Stepwise mutation of a minibinder against flagellar protein FlgN

Target, FlgN from Eubacteriales (possibly a single domain): MISQQVLSAASAAERQMYLALSEVEDLTQELAQAIDRQDQVSVRLFLSLRQEQINRLTEQKALLQHLCSQLPAESAALLQGILSGTPPSSCPEAEELSRQVERNRILLERVLRADLRSSQRLCGRDSFYGTR

Starting minibinder, 86 residues: MSEDEKLKKEIVKEVKEIMKMLPPEMVEKALALKLLPIRGIDYIDPKKALKILKKFKKNIKGATVEEMAKAYVEFQKEILEELSKR

Structure prediction before any mutation:
């Protein structure tokens, strides 16, 4: 059993993660453009702004882990499964949370493809990585 | 504690160790974004995720900055491959 209060808190965290992922996607596009035009000031800015959103994701994930840790073992396992993408077959009140989780997974995959392209561009510009 | 819970705790430990191994400048400039693929781990089989993390940790141990950057690209590819199977 998962209470409505817990479901609402989990949904809020997933919604915050969606907003952060959307920002990361936009900033990854801006970053790619700044790299292509060799605008190192903008590259540094966009990396910093992007990191703020990634920190937001990490914070929300930590909140979700904490939420699970406050539940009895059976309820915690059920919620963890839902948050990992397992359909809530015996928990119809979690269907909306499950849809939000799936939306975030799809967006994350899209963002990670863009992030890979950005990293490959940076790897091909040795002077950027070699400043160390 | 279930096998899955032990794996998830070990994953958290490996992530923390990786973060300690990265140079601060690299974390700030290029690898600060490396935590993004770690968000994909929540949707990946924990056993496979742990293997990918341990491989990445091994590849950056004692590596130059250029070698770390290449290892990171490979790490991103592996996470994305597993994520896309869902």
């Amino acid at each position: 059993m998962i209470s409505q209060q817990v479901l609402s808190a989990a949904s809020a965290a997933e919604r915050q993660m969606y907003l952060a992922l959307s920002e990361v996607e936009d900033l990854t596009q801006e970053l790619a453009q700044a790299i292509d035009r060799q605008d190192q000031v903008s590259v540094r800015l966009f990396l910093s702004l992007r990191q703020e959103q990634i920190n937001r994701l990490t914070e929300q994930k930590a909140l979700l882990q904490h939420l699970c840790s406050q539940l009895p073992a059976e309820s915690a396992a059920l919620l963890q499964g839902i948050l990992s993408g397992t359909p809530p077959s015996s928990c119809p009140e979690a269907e909306e949370l499950s849809r939000q989780v799936e939306r975030n997974r799809i967006l994350l995959e899209r963002v990670l493809r863009a992030d890979l392209r950005s990293s490959q561009r940076l790897c091909g510009r040795d002077s950027f990585y070699g400043t160390r | 504690m279930s096998e899955d819970e032990k794996l998830k705790k070990e994953i958290v430990k490996e992530v923390k160790e990786i973060m300690k191994m990265l140079p601060p400048e690299m974390v700030e400039k290029a690898l600060a974004l490396k935590l993004l693929p770690i968000r994909g781990i929540d949707y990946i089989d924990p056993k496979k995720a742990l293997k990918i993390l341990k491989k990445f940790k091994k590849n950056i141990k004692g590596a130059t900055v250029e070698e770390m950057a290449k290892a990171y690209v490979e790490f991103q590819k592996e996470i994305l491959e597993e994520l896309s199977k869902r």

The site lay mostly on target helices, with hydrophobic I54, L108, L112 and L116 among polar K61, D115 and S119, and it extended to loop residues F128 and Y129. The binder met it mainly with helices 3 and 5. All structures and binding effects described here came from a prediction model, and none was measured at the bench. Each step was compared with the template, meaning the best design up to that point.

Step 1 was E66S, in binder helix 5, where the glutamate only grazed target G130. The variant came out far behind in the prediction, and the model could not place it on the target with confidence. So slight a contact does not explain the loss, although serine may have destabilized the helix.

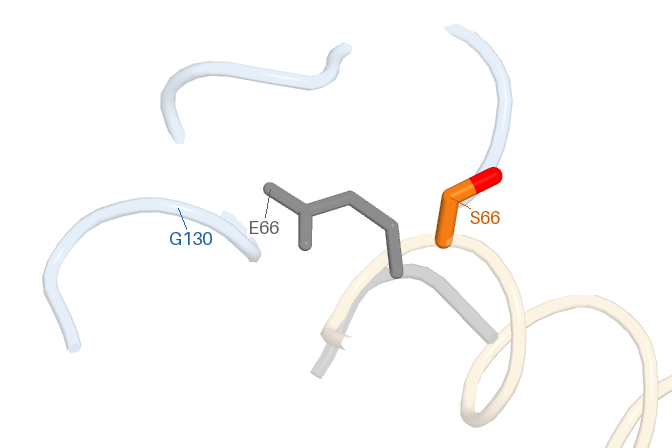
E66S near target G130, with the variant laid onto the template's pose (old side chain gray, new one orange, target residues blue). In every panel, a dashed line is a polar contact in that particular model; some don't hold up in repeat predictions, and the text doesn't count them.

Step 2, D42N, changed a helix 3 aspartate that formed a salt bridge with target K61 and a backbone hydrogen bond with target S84. Predicted binding was about the same, and the template stayed. The asparagine kept the backbone bond and hydrogen bonded to K61, suggesting that a neutral partner could stand in for the charge pair.

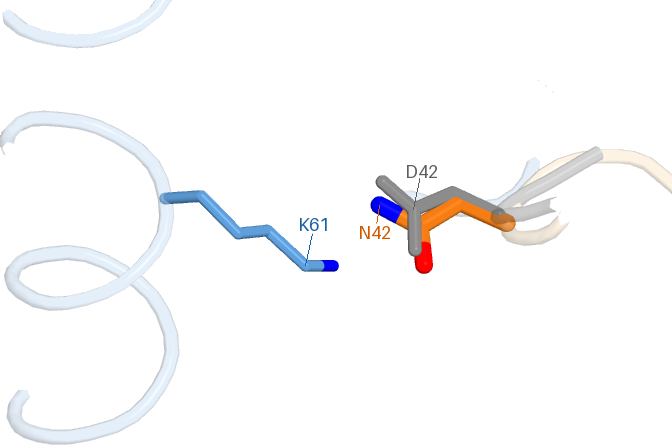
D42N beside target K61.

Step 3 introduced P23D at a binder loop position with no lasting target contact. It came out level and was not kept. The aspartate found no partner either. Binder K8 gained a hydrogen bond to target Q80, while binder K29 and L36 lost contact with target F128 and V111, respectively.

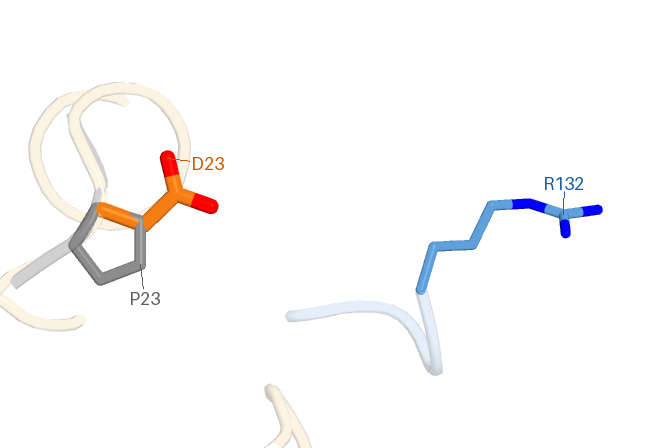
P23D, shown with target R132.

In step 4, V65W replaced a helix 5 valine resting against target Y129. The prediction hardly moved, so valine stayed. Tryptophan lay against the same tyrosine and binder K29 came off target F128, so the larger ring apparently offered no net gain.

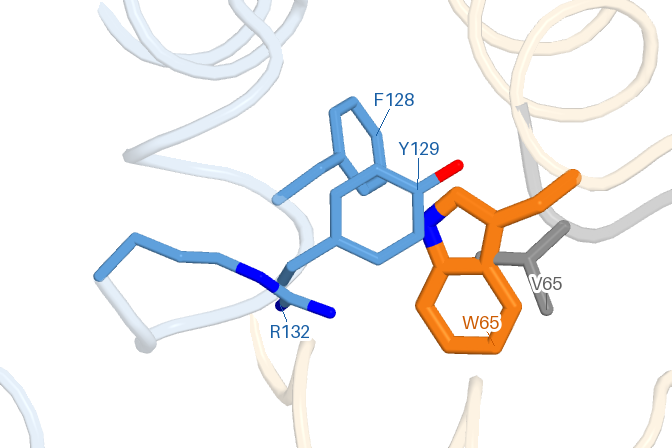
V65W with target F128, Y129 and R132.

Step 5, K8A, shortened a helix 1 lysine that brushed target Q80. Predicted binding was essentially unchanged, and the mutation was set aside. Alanine made no persistent contact, which suggested that the lysine had contributed little.

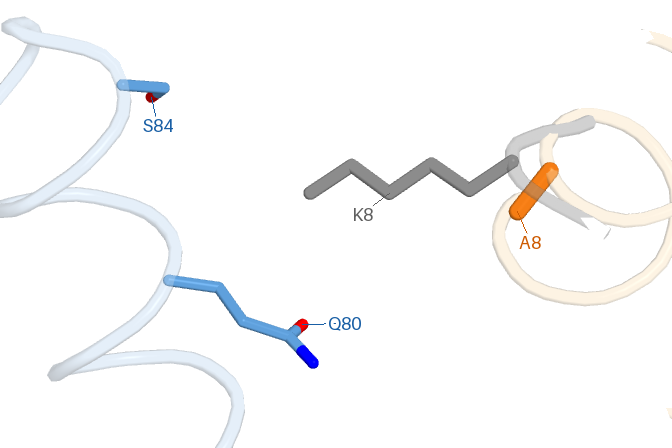
K8A near target Q80 and S84.

Step 6 was V73A, in helix 5, where the valine sat against target S119. It was predicted to weaken binding and was dropped. Alanine only skimmed target L116, and binder K29, L36 and V65 lost their respective contacts with target F128, V111 and Y129. Valine probably filled a space that helped seat the helix.

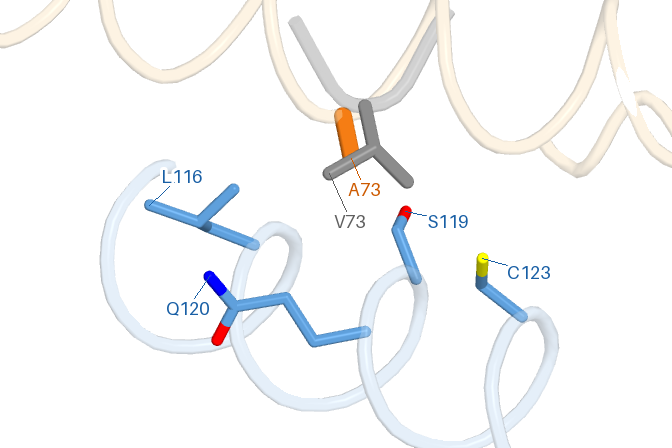
V73A among target L116, S119, Q120 and C123.

Step 7 made L33M in helix 3, at a leucine with no regular target partner. The variant tied with the template in the prediction and was not retained. Methionine reached target R50, D115, S119 and L122, but seemingly too lightly to matter.

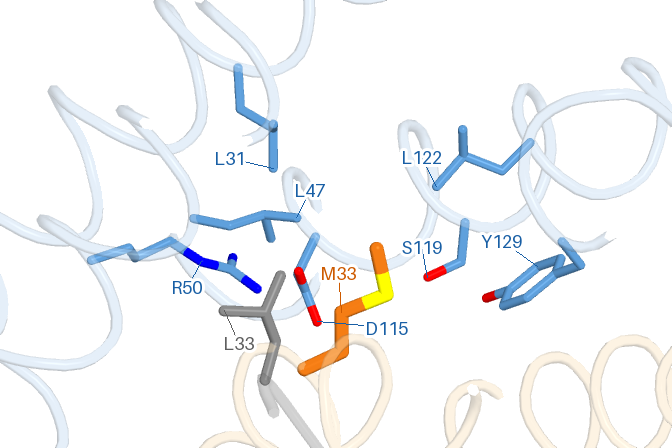
L33M with surrounding target residues, including R50, D115, S119 and L122.

Step 8 combined L35N+Q76F. In helix 3, L35 lay against target I54, and in helix 5, Q76 hydrogen bonded to target D115 and S119 and touched target L116. The pair was predicted to weaken binding greatly and was discarded. N35 still met I54, and F76 contacted target L112, D115 and L116 without the hydrogen bonds. Binder A69 and V73 also lost their packing. Covering a carboxylate with a nonpolar ring could have been costly, as could placing an amide against isoleucine, but the two effects were not separated.

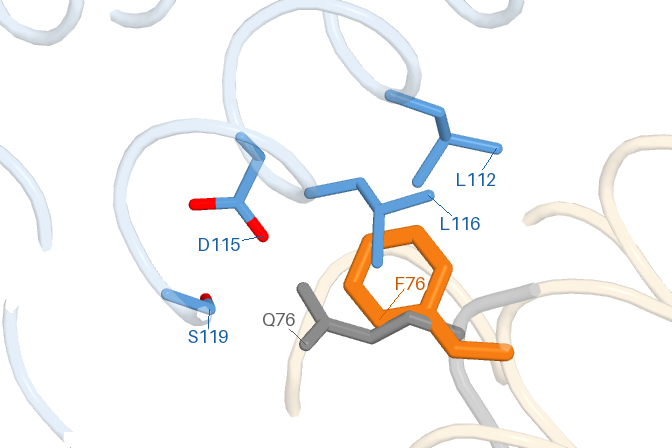
Q76F with target L112, D115, L116 and S119.

Step 9, V73W, returned to the binder valine lying on target S119. It came out far behind in the prediction. Tryptophan contacted target S119, C123 and F128, but the binder shifted, its Q76 lost the hydrogen bond to S119, and packing on target V111 and Y129 disappeared. Together with V73A, this suggested a space suited to a medium-sized side chain, and valine stayed.

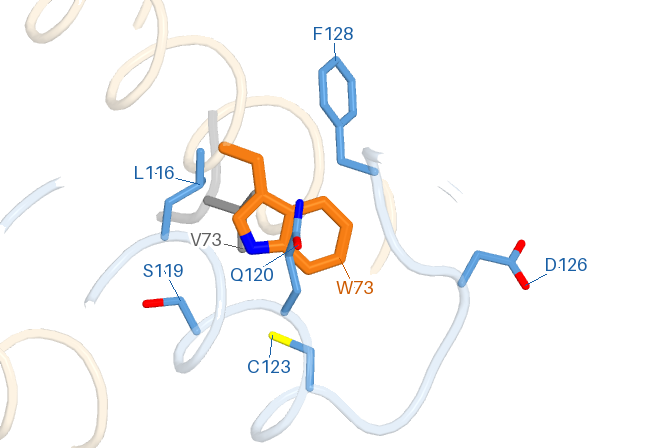
V73W with nearby target residues, including S119, C123 and F128.

In step 10, A69T altered a helix 5 alanine that touched target Y129. Predicted binding held level, and the template stood. Threonine had no stable contact, the pose moved, and binder K29 and V65 left target F128 and Y129. These particular contacts with the target loop therefore seemed dispensable.

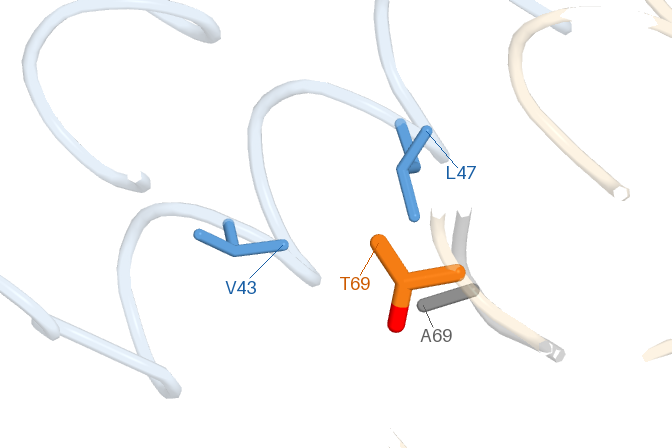
A69T near target V43 and L47, with the old binder laid onto the new pose.

Step 11 was L33T+K70N. Binder L33 had no consistent contact, and K70 in helix 5 grazed target C123. The pair made no appreciable difference to the prediction and was not kept. T33 brushed target Q51, and N70 remained marginal at C123. Binder K34 gained packing against Q51 while binder L36 lost target V111, perhaps an even trade.

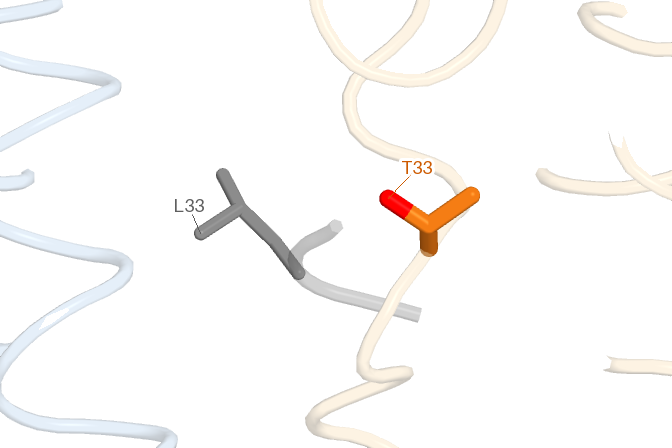
L33T, with the old binder laid onto the new pose and no target residue near enough to draw.

Step 12, K34Q, replaced a helix 3 lysine that had no sustained target contact in the template. It was predicted to strengthen binding and became the new template. Glutamine hydrogen bonded to target R50 and the backbone of target L47, and lay against target Q51 and I54, although binder L36 lost target V111. A neutral amide probably suited the neighborhood of an arginine better than another positive charge did.

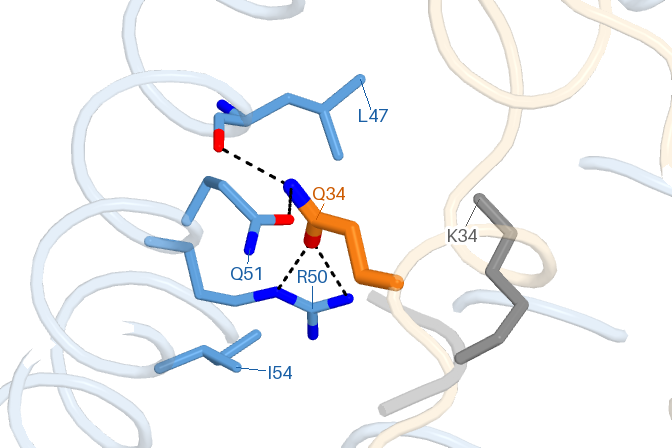
K34Q with target L47, R50, Q51 and I54.

Step 13 was D42E, lengthening the binder acid that paired with target K61. The prediction was about even, so aspartate remained. Glutamate kept the salt bridge, rested against K61 and made a backbone hydrogen bond to target S84. The flexible lysine could presumably accommodate either length.

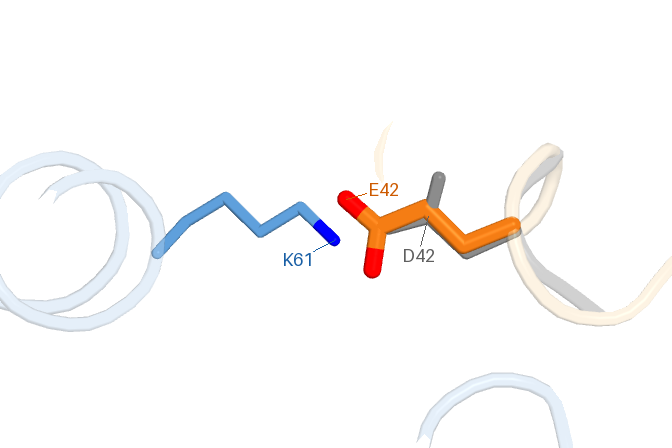
D42E beside target K61.

In step 14, K77W changed a helix 5 lysine lying along target L116. It left predicted binding much as it was and was not adopted. Tryptophan covered the same leucine, while binder L33 gained target S119 and binder V73 lost target Q120. The lysine's hydrocarbon stem may already have supplied the useful packing.

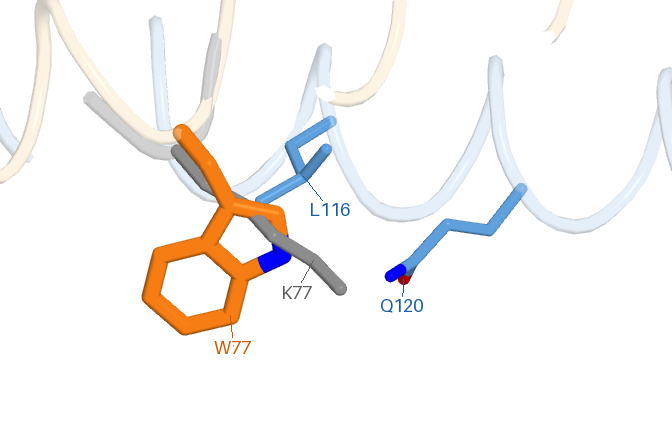
K77W with target L116 and Q120.

Step 15 joined E28K+A30K. In helix 2, E28 barely reached target R44, and A30 in the following loop had no settled contact. The pair came out ahead in the prediction and was carried forward with K34Q. K28 had no steady partner, and K30 sat near target R132, a normally repulsive pairing, so the direct contacts did not explain the gain. Elsewhere, binder L36 and P37 gained packing against target L112, and binder R86 was no longer close to the like charge of target R105. The benefit may have been indirect, and neither mutation could be credited alone.

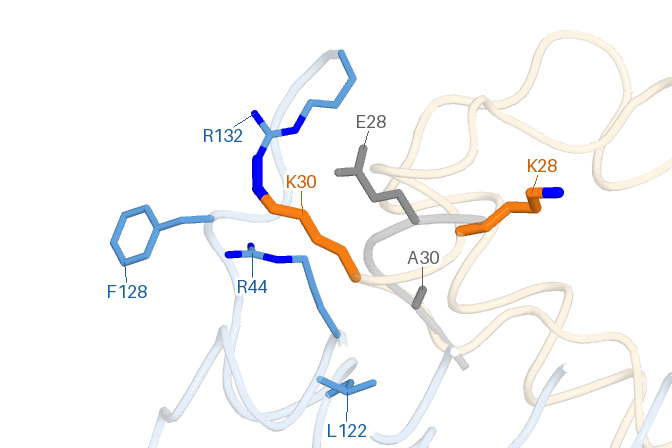
E28K+A30K with target R44, L122, F128 and R132.

Step 16 was K29F, at a helix 2 lysine that now rested on target L47. The mutation was predicted to strengthen binding and entered the template. Phenylalanine nestled among target L31, I35, V43, L47 and F128. The pose shifted, bringing binder L31 against target V24, R50 and I54, while binder Q34 lost its hydrogen bonds to target L47 and R50 and binder L36 left target V24. Burying a nonpolar ring in this hydrophobic cluster probably outweighed those losses.

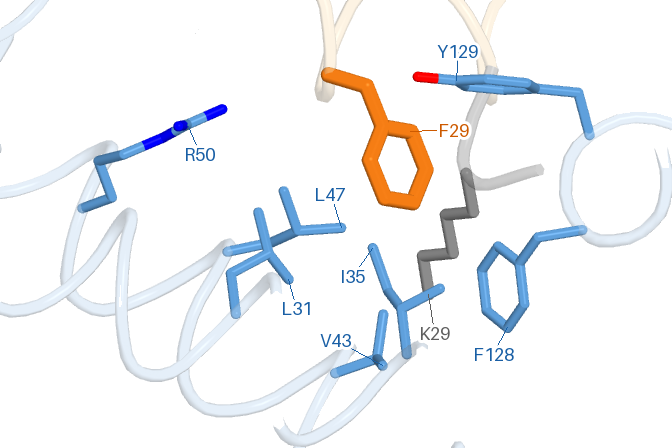
K29F with target residues including L31, I35, V43, L47 and F128, the old binder laid onto the new pose.

Step 17, R86T, changed the binder's terminal arginine, which formed a salt bridge with target E102 but also lay near target R105. The variant came out level in the prediction, and arginine stayed. Threonine only grazed R105. Removing an attraction and a repulsion together may have cancelled out.

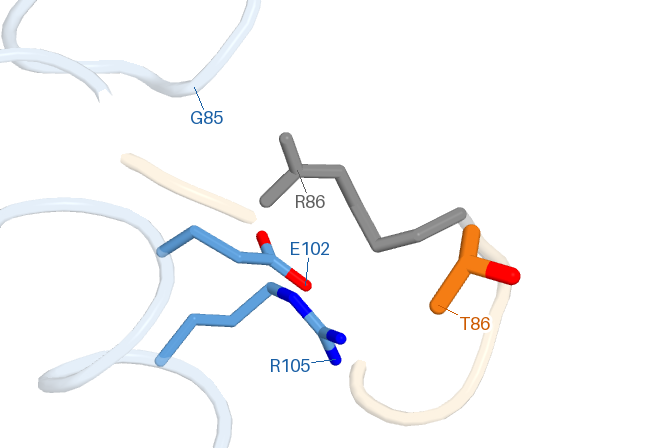
R86T near target G85, E102 and R105.

Step 18 made F29H at the binder ring surrounded by target L31, I35, V43, L47 and F128. It came out behind in the prediction and was dropped. Histidine scarcely touched L47, and the pose moved. Binder L31 lost target V24, R50 and I54, while binder Q34 regained its bond to R50 and binder L36 met target I54 and D115. Like lysine, histidine was probably too polar for the cluster, despite being aromatic.

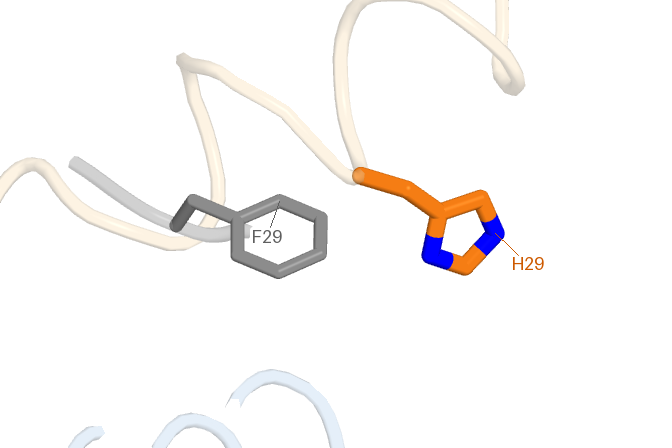
F29H, with the old binder laid onto the new pose and no target residue within drawing range.

Step 19 was Q76H, at the helix 5 glutamine that bonded to target D115 and S119 and touched target L116. Predicted binding was about equal, and glutamine was retained. Histidine hydrogen bonded to D115 and the backbone of target L112 and L116, and packed against these residues. Binder Y72 gained target S119, while binder L80 lost L116. Keeping a polar partner for D115 probably made the exchange tolerable.

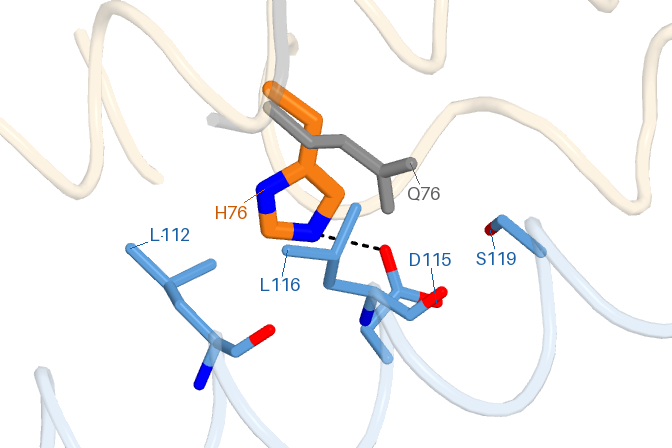
Q76H with target L112, D115, L116 and S119.

The best design carried E28K+K29F+A30K+K34Q and came out far ahead of the starting binder in the prediction, with a confidently modelled interface.

Final sequence: MSEDEKLKKEIVKEVKEIMKMLPPEMVKFKLALQLLPIRGIDYIDPKKALKILKKFKKNIKGATVEEMAKAYVEFQKEILEELSKR

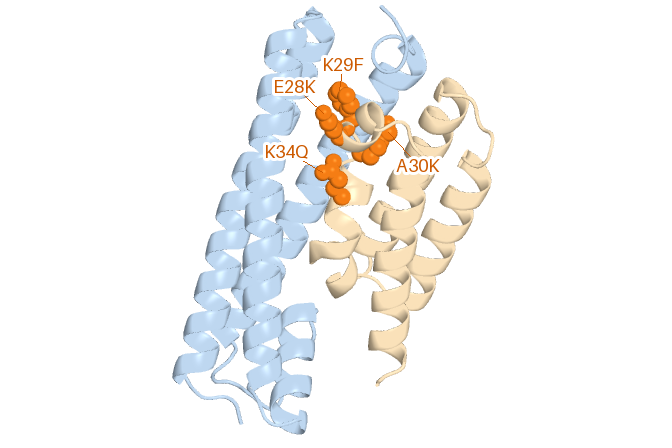
The whole final complex, with the target pale blue, the binder pale orange and side chains that differ from the start as orange spheres.

Overall, the predictions favored a nonpolar ring at binder position 29, buried among target L31, I35, V43, L47 and F128, with binder L31 packed nearby. They preferred glutamine to lysine at binder position 34, although its early hydrogen bonds were absent from the final pose, where it lay against target I54. Lysines at binder positions 28 and 30 were supported only as a pair. In the final model, K28 touched target L47 and K30 hydrogen bonded to target Y129.

Along binder helix 5, the predictions favored a valine-sized side chain at position 73 and accepted glutamine or histidine at 76 as a partner for target D115. Binder position 42 could meet target K61 with either an acid or an amide. Binder Y43, L80 and L83 covered the target helix bearing L108, L112 and L116, but were never varied, and extra bulk at binder positions 65 and 77 brought no predicted gain. The binder changes to avoid, by these predictions, were a polar residue at 29, a much smaller or larger one at 73, serine at 66, and the combination L35N+Q76F.